The target is large ribosomal subunit protein uL24: MKSLKIKKGDRVKVIAGNDKGAIGEVLSVDPARERVVVEGVNIRKHHRRDMPTPQGGTTKGGIISSEAPIHVSNVQLVTKIDGKDVVTRVGYRRVDVTKRRPDGSEYAAQRSVRYLKKEEAK

The starting antibody Fv, with VH and VL each numbered sequentially: VH: EVQLVESGGGLVQPGGSLRLSCAASGFNSSLPWMHWVRQAPGKGLEWVASIDKYEGITYYADSVKGRFTISADTSKNTAYLQMNSLRAEDTAVYYCARLHPYIVDGELHIKSYWGQGTLVTVSS VL: DIQMTQSPSSLSASVGDRVTITCRASQDISNYLAWYQQKPGKAPKLLIYSASSLQSGVPSRFSGSRSGTDFTLTISSLQPEDFATYYCQQYINGPPSITFGQGTKVEIK

This is the structural model for those sequences.
Amino acid sequence: MKSLKIKKGDRVKVIAGNDKGAIGEVLSVDPARERVVVEGVNIRKHHRRDMPTPQGGTTKGGIISSEAPIHVSNVQLVTKIDGKDVVTRVGYRRVDVTKRRPDGSEYAAQRSVRYLKKEEAK
Amino acid sequence: EVQLVESGGGLVQPGGSLRLSCAASGFNSSLPWMHWVRQAPGKGLEWVASIDKYEGITYYADSVKGRFTISADTSKNTAYLQMNSLRAEDTAVYYCARLHPYIVDGELHIKSYWGQGTLVTVSS
Amino acid sequence: DIQMTQSPSSLSASVGDRVTITCRASQDISNYLAWYQQKPGKAPKLLIYSASSLQSGVPSRFSGSRSGTDFTLTISSLQPEDFATYYCQQYINGPPSITFGQGTKVEIK
């Protein structure tokens, strides 16, 4: 299975296409298609139909503008440094944790924790 | 950082007028919706008005139709609420909000952003 | 118009209690219901969207469920910071027809 460096909740800058230069939060990630949905980016209109109700009436439909997926190659991770959005790379560090065996005993171990390199420069 | 800041609240007499502003920063300008939601002292949240600032479509709660007007200035990323013919029951904290629905795998999700609120008091 | 009827209007509970709040929609809204927490003097905070999906950063003691037009917010073990007012909100048709429940105040016993 493919794994992406970009996670839901990250802030990214669009580097290509009609939304080039836009900065937004990642709303969802599709690793298999290498796509992300970025808030305020690639907005498309969706016409929602009127829907029947159990009481025999209808719930009125409408128009919702929502983000369509874009390819991950069209975005870069950013973080705020001194009030400015700065492009950053992802790093990983090993942290100490305690794990539990099936018999209930504990042992020392490590796991990888993702971090944004520009945030750690301070 | 996304931020919404309301201004323009204050004390006004019944029948008076007041104009609220909501300045948004840190948002992508492509997001169309801005909303006003109010909360009377000790009461719940009541939706007041919404605008799609690119389509120019506005919606109002029945309690404010004909008295309140929502508008937006897309160049300033600011929404306004013009409140006319104010009544005592309009006394509330007025929140500016962006309630942003989005679609993931055919399912409708929502993300919300709120300002700090501005107090409007309608009293003799 | 879609009416959201929330119950109870208030409840008293102790730290560690399991708390359940319900919200009933006047018609089918699918899963398009959100739960908010509001503390005095603060704006509402989104807890749950799509009836049962936990917003990022919200503790796992919060959960939501749906049965038809009945929706439930559960706090499995109440903490001191959970004393607040909770609102449900439907969004089936998007921003122009968003409706809130009346709210449930959770108070310390």

All structures and changes in binding described here come from calculation, not experiment.

## Mutant 1

VL N93, in CDR-L3, hydrogen-bonds to the backbone of target K60. What does VL N93M do?

Predicted binding is about the same, so the parent stays. Methionine lies against target R48, K60 and G61, but the hydrogen bond goes, as do those from VH S30 to target G40 and VH I103 to target S66. Gains and losses may cancel.

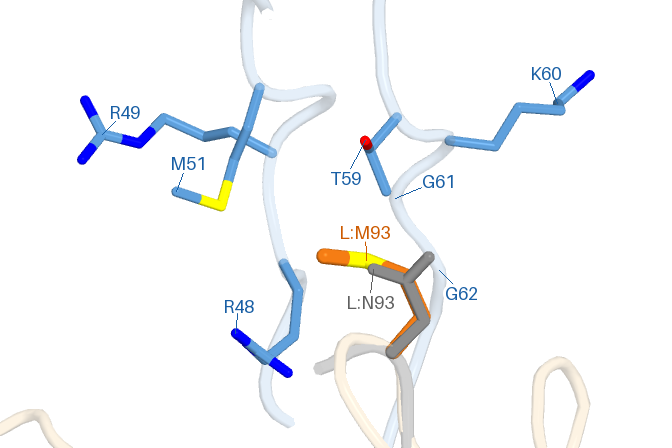
VL N93M near target R48, K60 and G61, with the old side chain gray, the new one orange and target residues blue. Only one of the repeated predictions is pictured each time, with dashes for its possible hydrogen bonds; a bond that most other predictions lack is treated as absent in the text.

## Mutant 2

VL I92 hydrogen-bonds through its backbone to target R48. How does the aromatic VL I92Y compare?

The calculation has no clear preference. Tyrosine meets target M51, and VH E1 gains a salt bridge to target K80. Losing the backbone bonds to target R48 and, from VH I103, to target S66 probably offsets this.

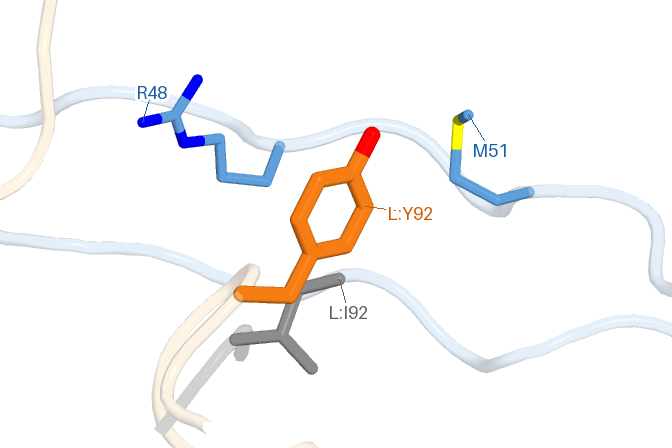
VL I92Y with target R48 and M51.

## Mutant 3

VH Y113, in CDR-H3, touches and hydrogen-bonds to target E39, while VL Q27, in CDR-L1, hydrogen-bonds to target T59. What follows from VH Y113R with VL Q27S?

The predicted effect is neutral. Arginine forms salt bridges with target E25 and E39, but serine finds no lasting partner and VH N28 leaves target G40. The charge pairing may only repay those losses.

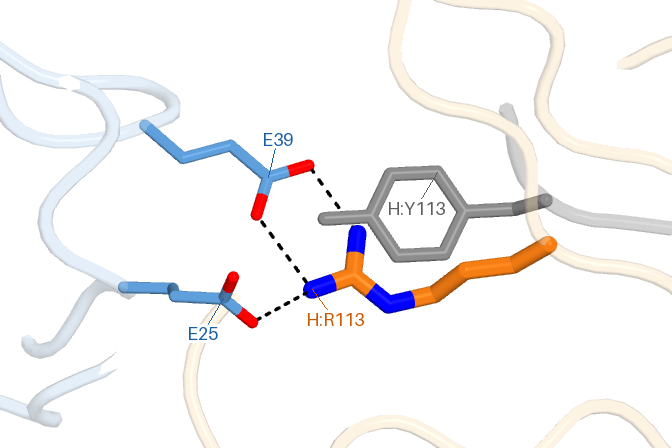
VH Y113R with target E25 and E39.

## Mutant 4

Framework residue VL Y49 hydrogen-bonds to target K8, as VH Y113 does to target E39. How do VH Y113H and VL Y49D fare together?

Modelled binding hardly moves. Histidine only grazes target E39, and aspartate, despite its charge, does not pair steadily with target K8. Neither tyrosine's hydrogen bond seems essential.

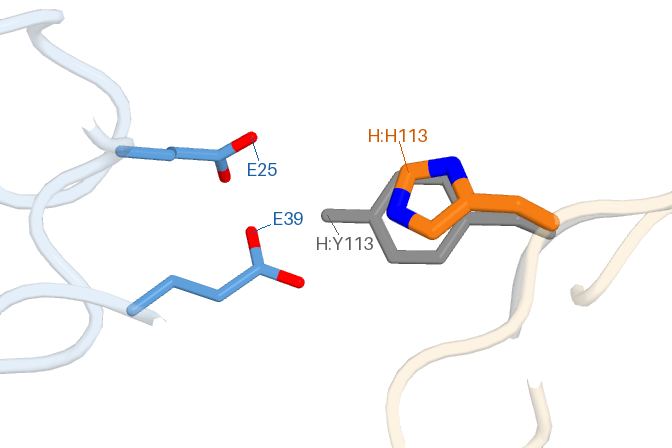
VH Y113H with target E25 and E39.

## Mutant 5

VH V104, in CDR-H3, rests against target S28. What happens with the longer side chain of VH V104M?

The mutation is predicted to weaken binding and is dropped. Methionine merely brushes target K8 and L27, and VH L108 loses target I64. A flexible, unbranched chain may settle poorly on this strand.

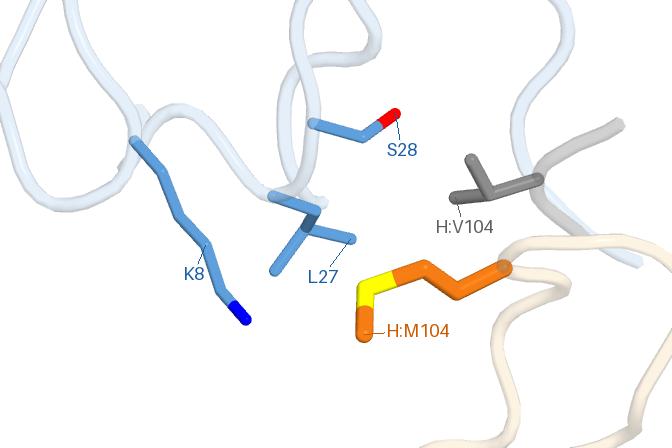
VH V104M with target K8, L27 and S28.

## Mutant 6

With VH V104 still against target S28, what does VH V104I do?

This mutant is predicted to bind more tightly and becomes the parent. Isoleucine keeps target S28 and reaches target V37, while VH K111 gains contact with target E39. Unlike methionine, isoleucine retains valine's β-branch, which plausibly preserves the fit while adding nonpolar surface.

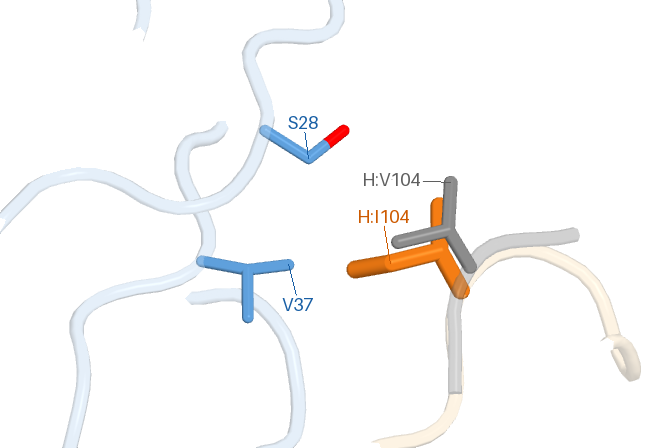
VH V104I with target S28 and V37.

## Mutant 7

In this parent, VH E55 of CDR-H2 makes only marginal contact with target K45. What comes of removing its charge with VH E55L?

Computed affinity stays level, and glutamate remains. Leucine contacts target K45 and I63, and VH P32 and W33 engage target S65. However, VH I103 loses target S66 and VH H100 loses target E39, suggesting that contact is simply redistributed.

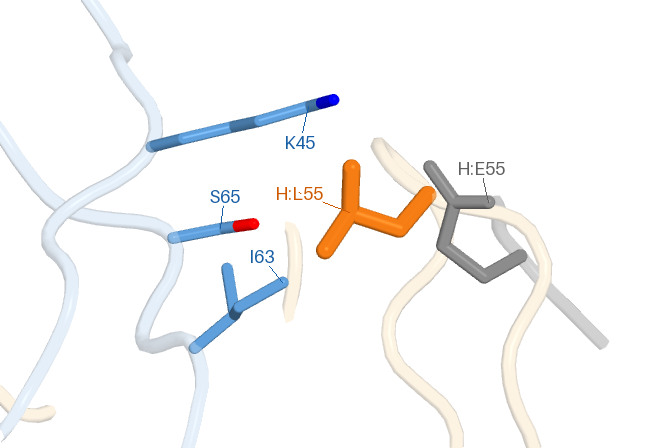
VH E55L with target K45, I63 and S65.

## Mutant 8

VH Y102, in CDR-H3, lies against target L27. What is the effect of VH Y102E?

It is strongly disfavored by the calculation. The complex cannot be placed reliably, so no new contacts can be described. A short, charged side chain is probably a poor substitute for a ring covering leucine.

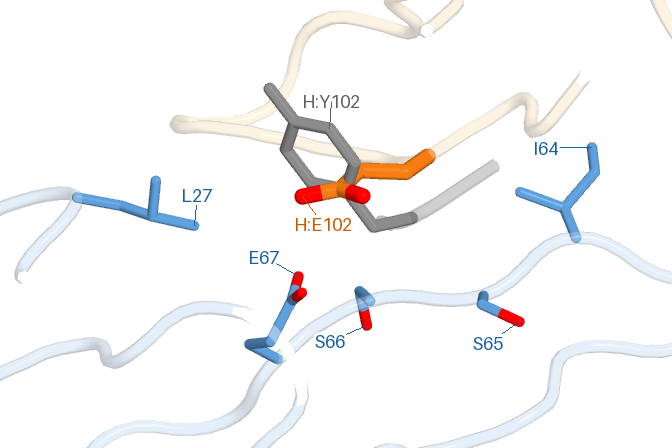
VH Y102E with target L27, I64, S65, S66 and E67.

## Mutant 9

VL Y49 still hydrogen-bonds to target K8. How does VL Y49N compare?

The complex is predicted to be about as stable. Asparagine makes no persistent contact, and VH K111 slips off target E39. As with aspartate here, the bond to target K8 appears dispensable.

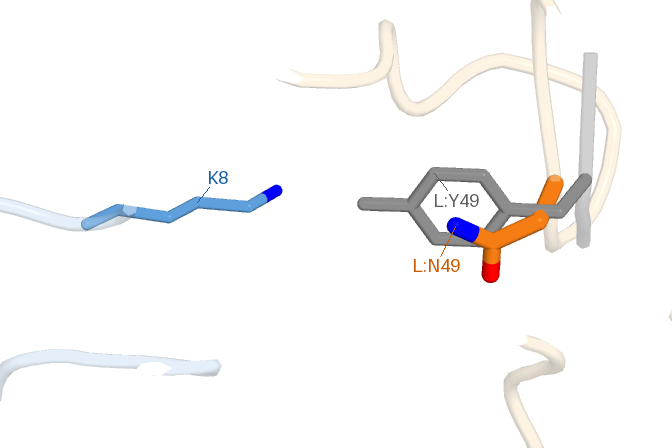
VL Y49N with target K8.

## Mutant 10

VH P101, in CDR-H3, touches target I64, whereas VL P96, in CDR-L3, has no regular partner. What do VH P101F and VL P96F do together?

The pair is predicted to stabilize the complex, and both are carried forward. VL F96 spreads across target R48 and K60 through I64, while VH F101 only skims target I64 and S65. VH K111 trades packing contacts for a salt bridge to target E39, and VH L108 leaves target I64.

Target G61 and G62, lacking side chains, may let a flat ring lie close. That makes VL F96 the likelier contributor, though neither mutation is tested alone.

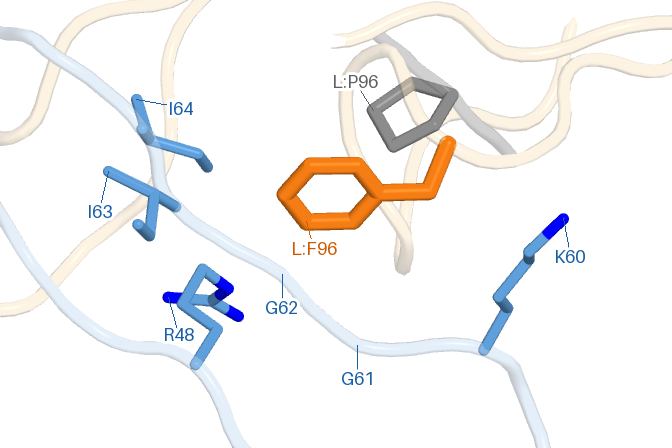
VL P96F with target R48 and K60 through I64, the old binder superimposed on the new pose.

## Mutant 11

VH L31, in CDR-H1, sits against target E39. Does moving its branch point with VH L31I matter?

Predicted binding is essentially unchanged, so leucine stays. Isoleucine touches target E39 and G40, while VH E55 loses its packing against target K45. The two isomers seem interchangeable here.

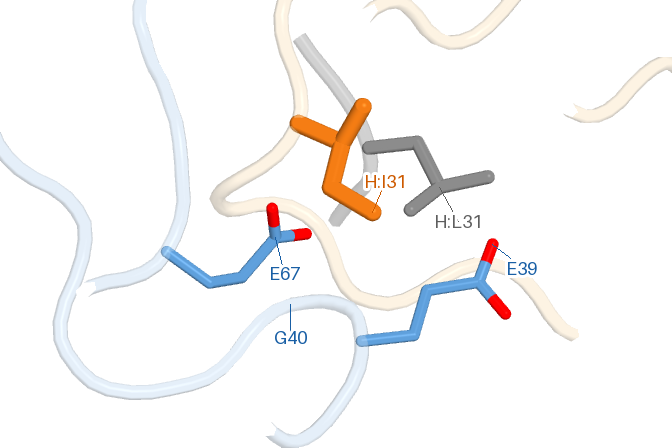
VH L31I with target E39, G40 and E67.

## Mutant 12

VL N93 now rests against target T59. What does VL N93M do in this parent?

The predicted effect is positive, and the mutant becomes the parent. Methionine keeps target T59 and adds target R48, D50 and M51, while VL I92 also reaches target M51. The same mutation is neutral in the starting design, so the intervening changes, perhaps nearby VL F96, probably position the loop to use it.

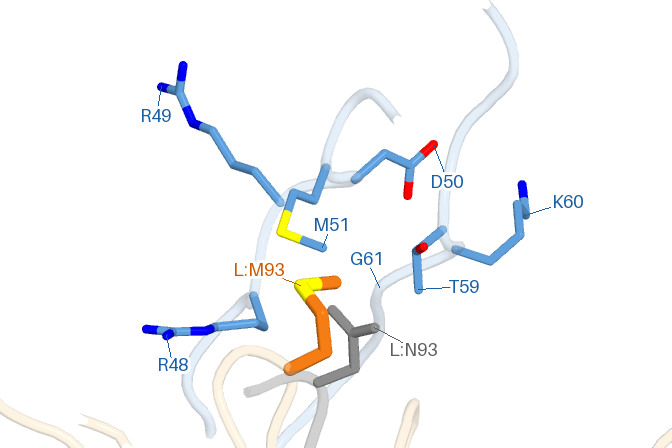
VL N93M with target R48, D50, M51 and T59.

## Mutant 13

VH P32, in CDR-H1, contacts target S65, and VH K53, in CDR-H2, has no steady partner. What results from VH P32I with VH K53R?

The calculation rates the pair level with the parent. Isoleucine shifts to target I43 and arginine stays unengaged. VH N28 bonds to the backbone of target I23, but VH L31 loses target E39, apparently an even exchange.

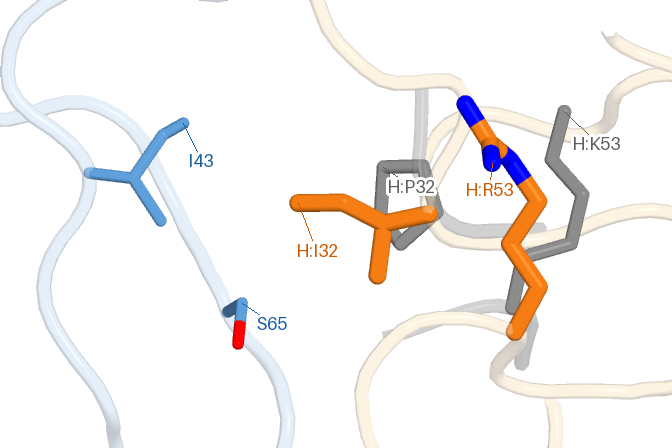
VH P32I and VH K53R with target I43 and S65.

## Mutant 14

VH Y102 covers target L27, while VH I103 touches target H46 and S66 and bonds to the latter through its backbone. How do VH Y102K and VH I103T fare?

Together they are predicted to destabilize the complex greatly. Lysine still reaches target L27, but threonine holds no stable contact. VH H100 also loses target E39, and VH I104 loses target V37. This stretch likely needs nonpolar bulk, although the two mutations' effects cannot be separated.

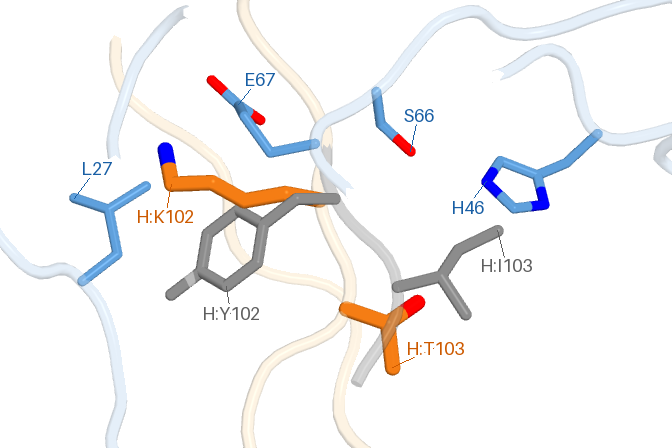
VH Y102K and VH I103T with target L27, H46, S66 and E67.

## Mutant 15

VH N28, in CDR-H1, lightly touches target I23. What does VH N28T change?

Little changes in predicted binding. Threonine has no consistent contact, and there is probably little to lose at this edge of the interface.

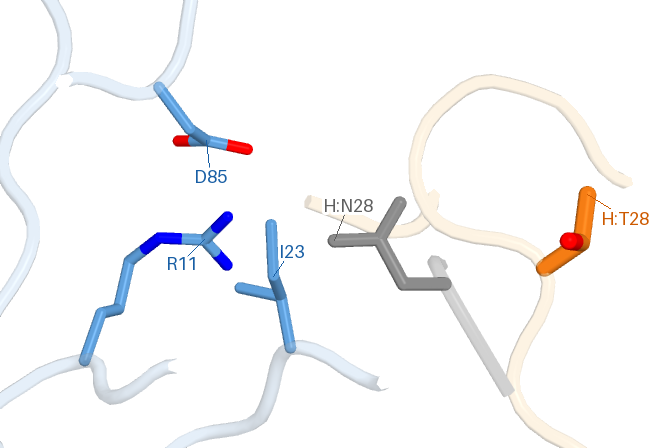
VH N28T with target R11, I23 and D85.

## Mutant 16

VH P32 remains against target S65. What happens with VH P32L?

The computed effect is negligible. Leucine does not engage the target steadily, which suggests, as the isoleucine here does, that proline's contact contributes little.

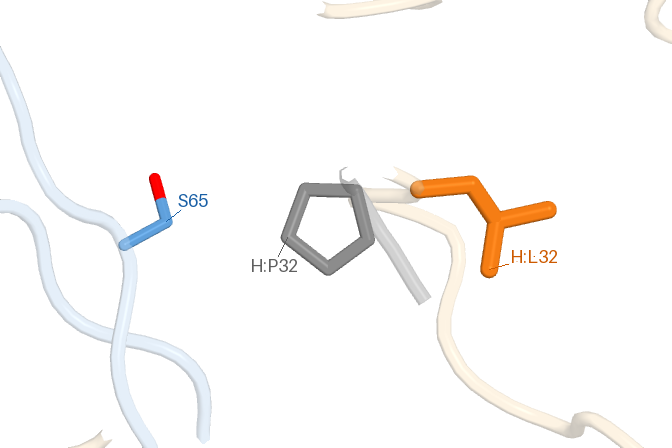
VH P32L with target S65.

## Mutant 17

VH Y54, in CDR-H2, makes no sustained contact. What follows from removing its ring with VH Y54S?

Expected affinity is much the same, and the parent stands. Serine is equally unengaged, so the position presumably lies outside the working interface.

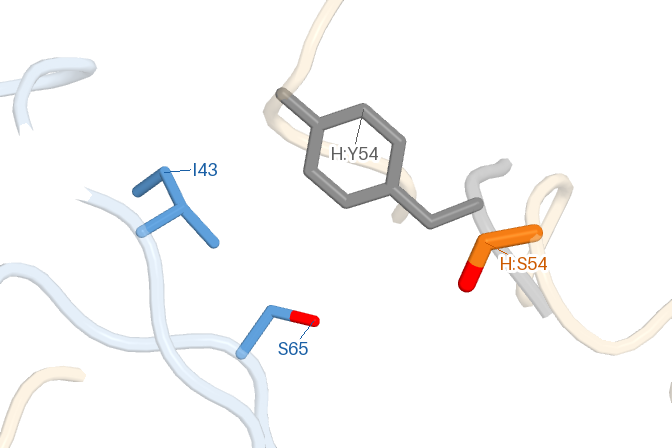
VH Y54S with target I43 and S65.

## What the predictions favor

The best design carries VH P101F, VH V104I, VL N93M and VL P96F. Its interface is modelled with confidence, and it is predicted to bind far more tightly than the starting Fv.

Its sequence is: VH: EVQLVESGGGLVQPGGSLRLSCAASGFNSSLPWMHWVRQAPGKGLEWVASIDKYEGITYYADSVKGRFTISADTSKNTAYLQMNSLRAEDTAVYYCARLHFYIIDGELHIKSYWGQGTLVTVSS VL: DIQMTQSPSSLSASVGDRVTITCRASQDISNYLAWYQQKPGKAPKLLIYSASSLQSGVPSRFSGSRSGTDFTLTISSLQPEDFATYYCQQYIMGPFSITFGQGTKVEIK

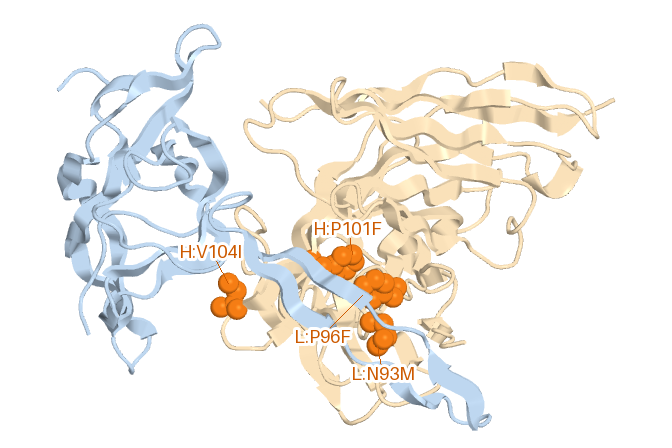
The final complex, with the target pale blue, the binder pale orange and the mutated side chains as orange spheres.

The predictions favor nonpolar packing from both CDR3 loops. In CDR-H3, that means an aromatic VH Y102 on target L27, an aliphatic VH I103 on target H46 and S66, and a β-branched VH I104 spanning target S28 and V37. In CDR-L3, it means a ring at VL 96, introduced alongside VH F101, over target G61 through I64. In that setting, methionine at VL 93 is favored against target R48, D50, M51 and T59.

Around this core, VH K111 pairs with target E25 and E39, and VH H100 hydrogen-bonds to target E67, though neither is tested by mutation. The changes tried in CDR-H1, CDR-H2, VH 113 and VL 49 bring no predicted gain. The calculations argue against methionine at VH 104 and, most strongly, against putting charged or small polar side chains into the VH 102–103 pair.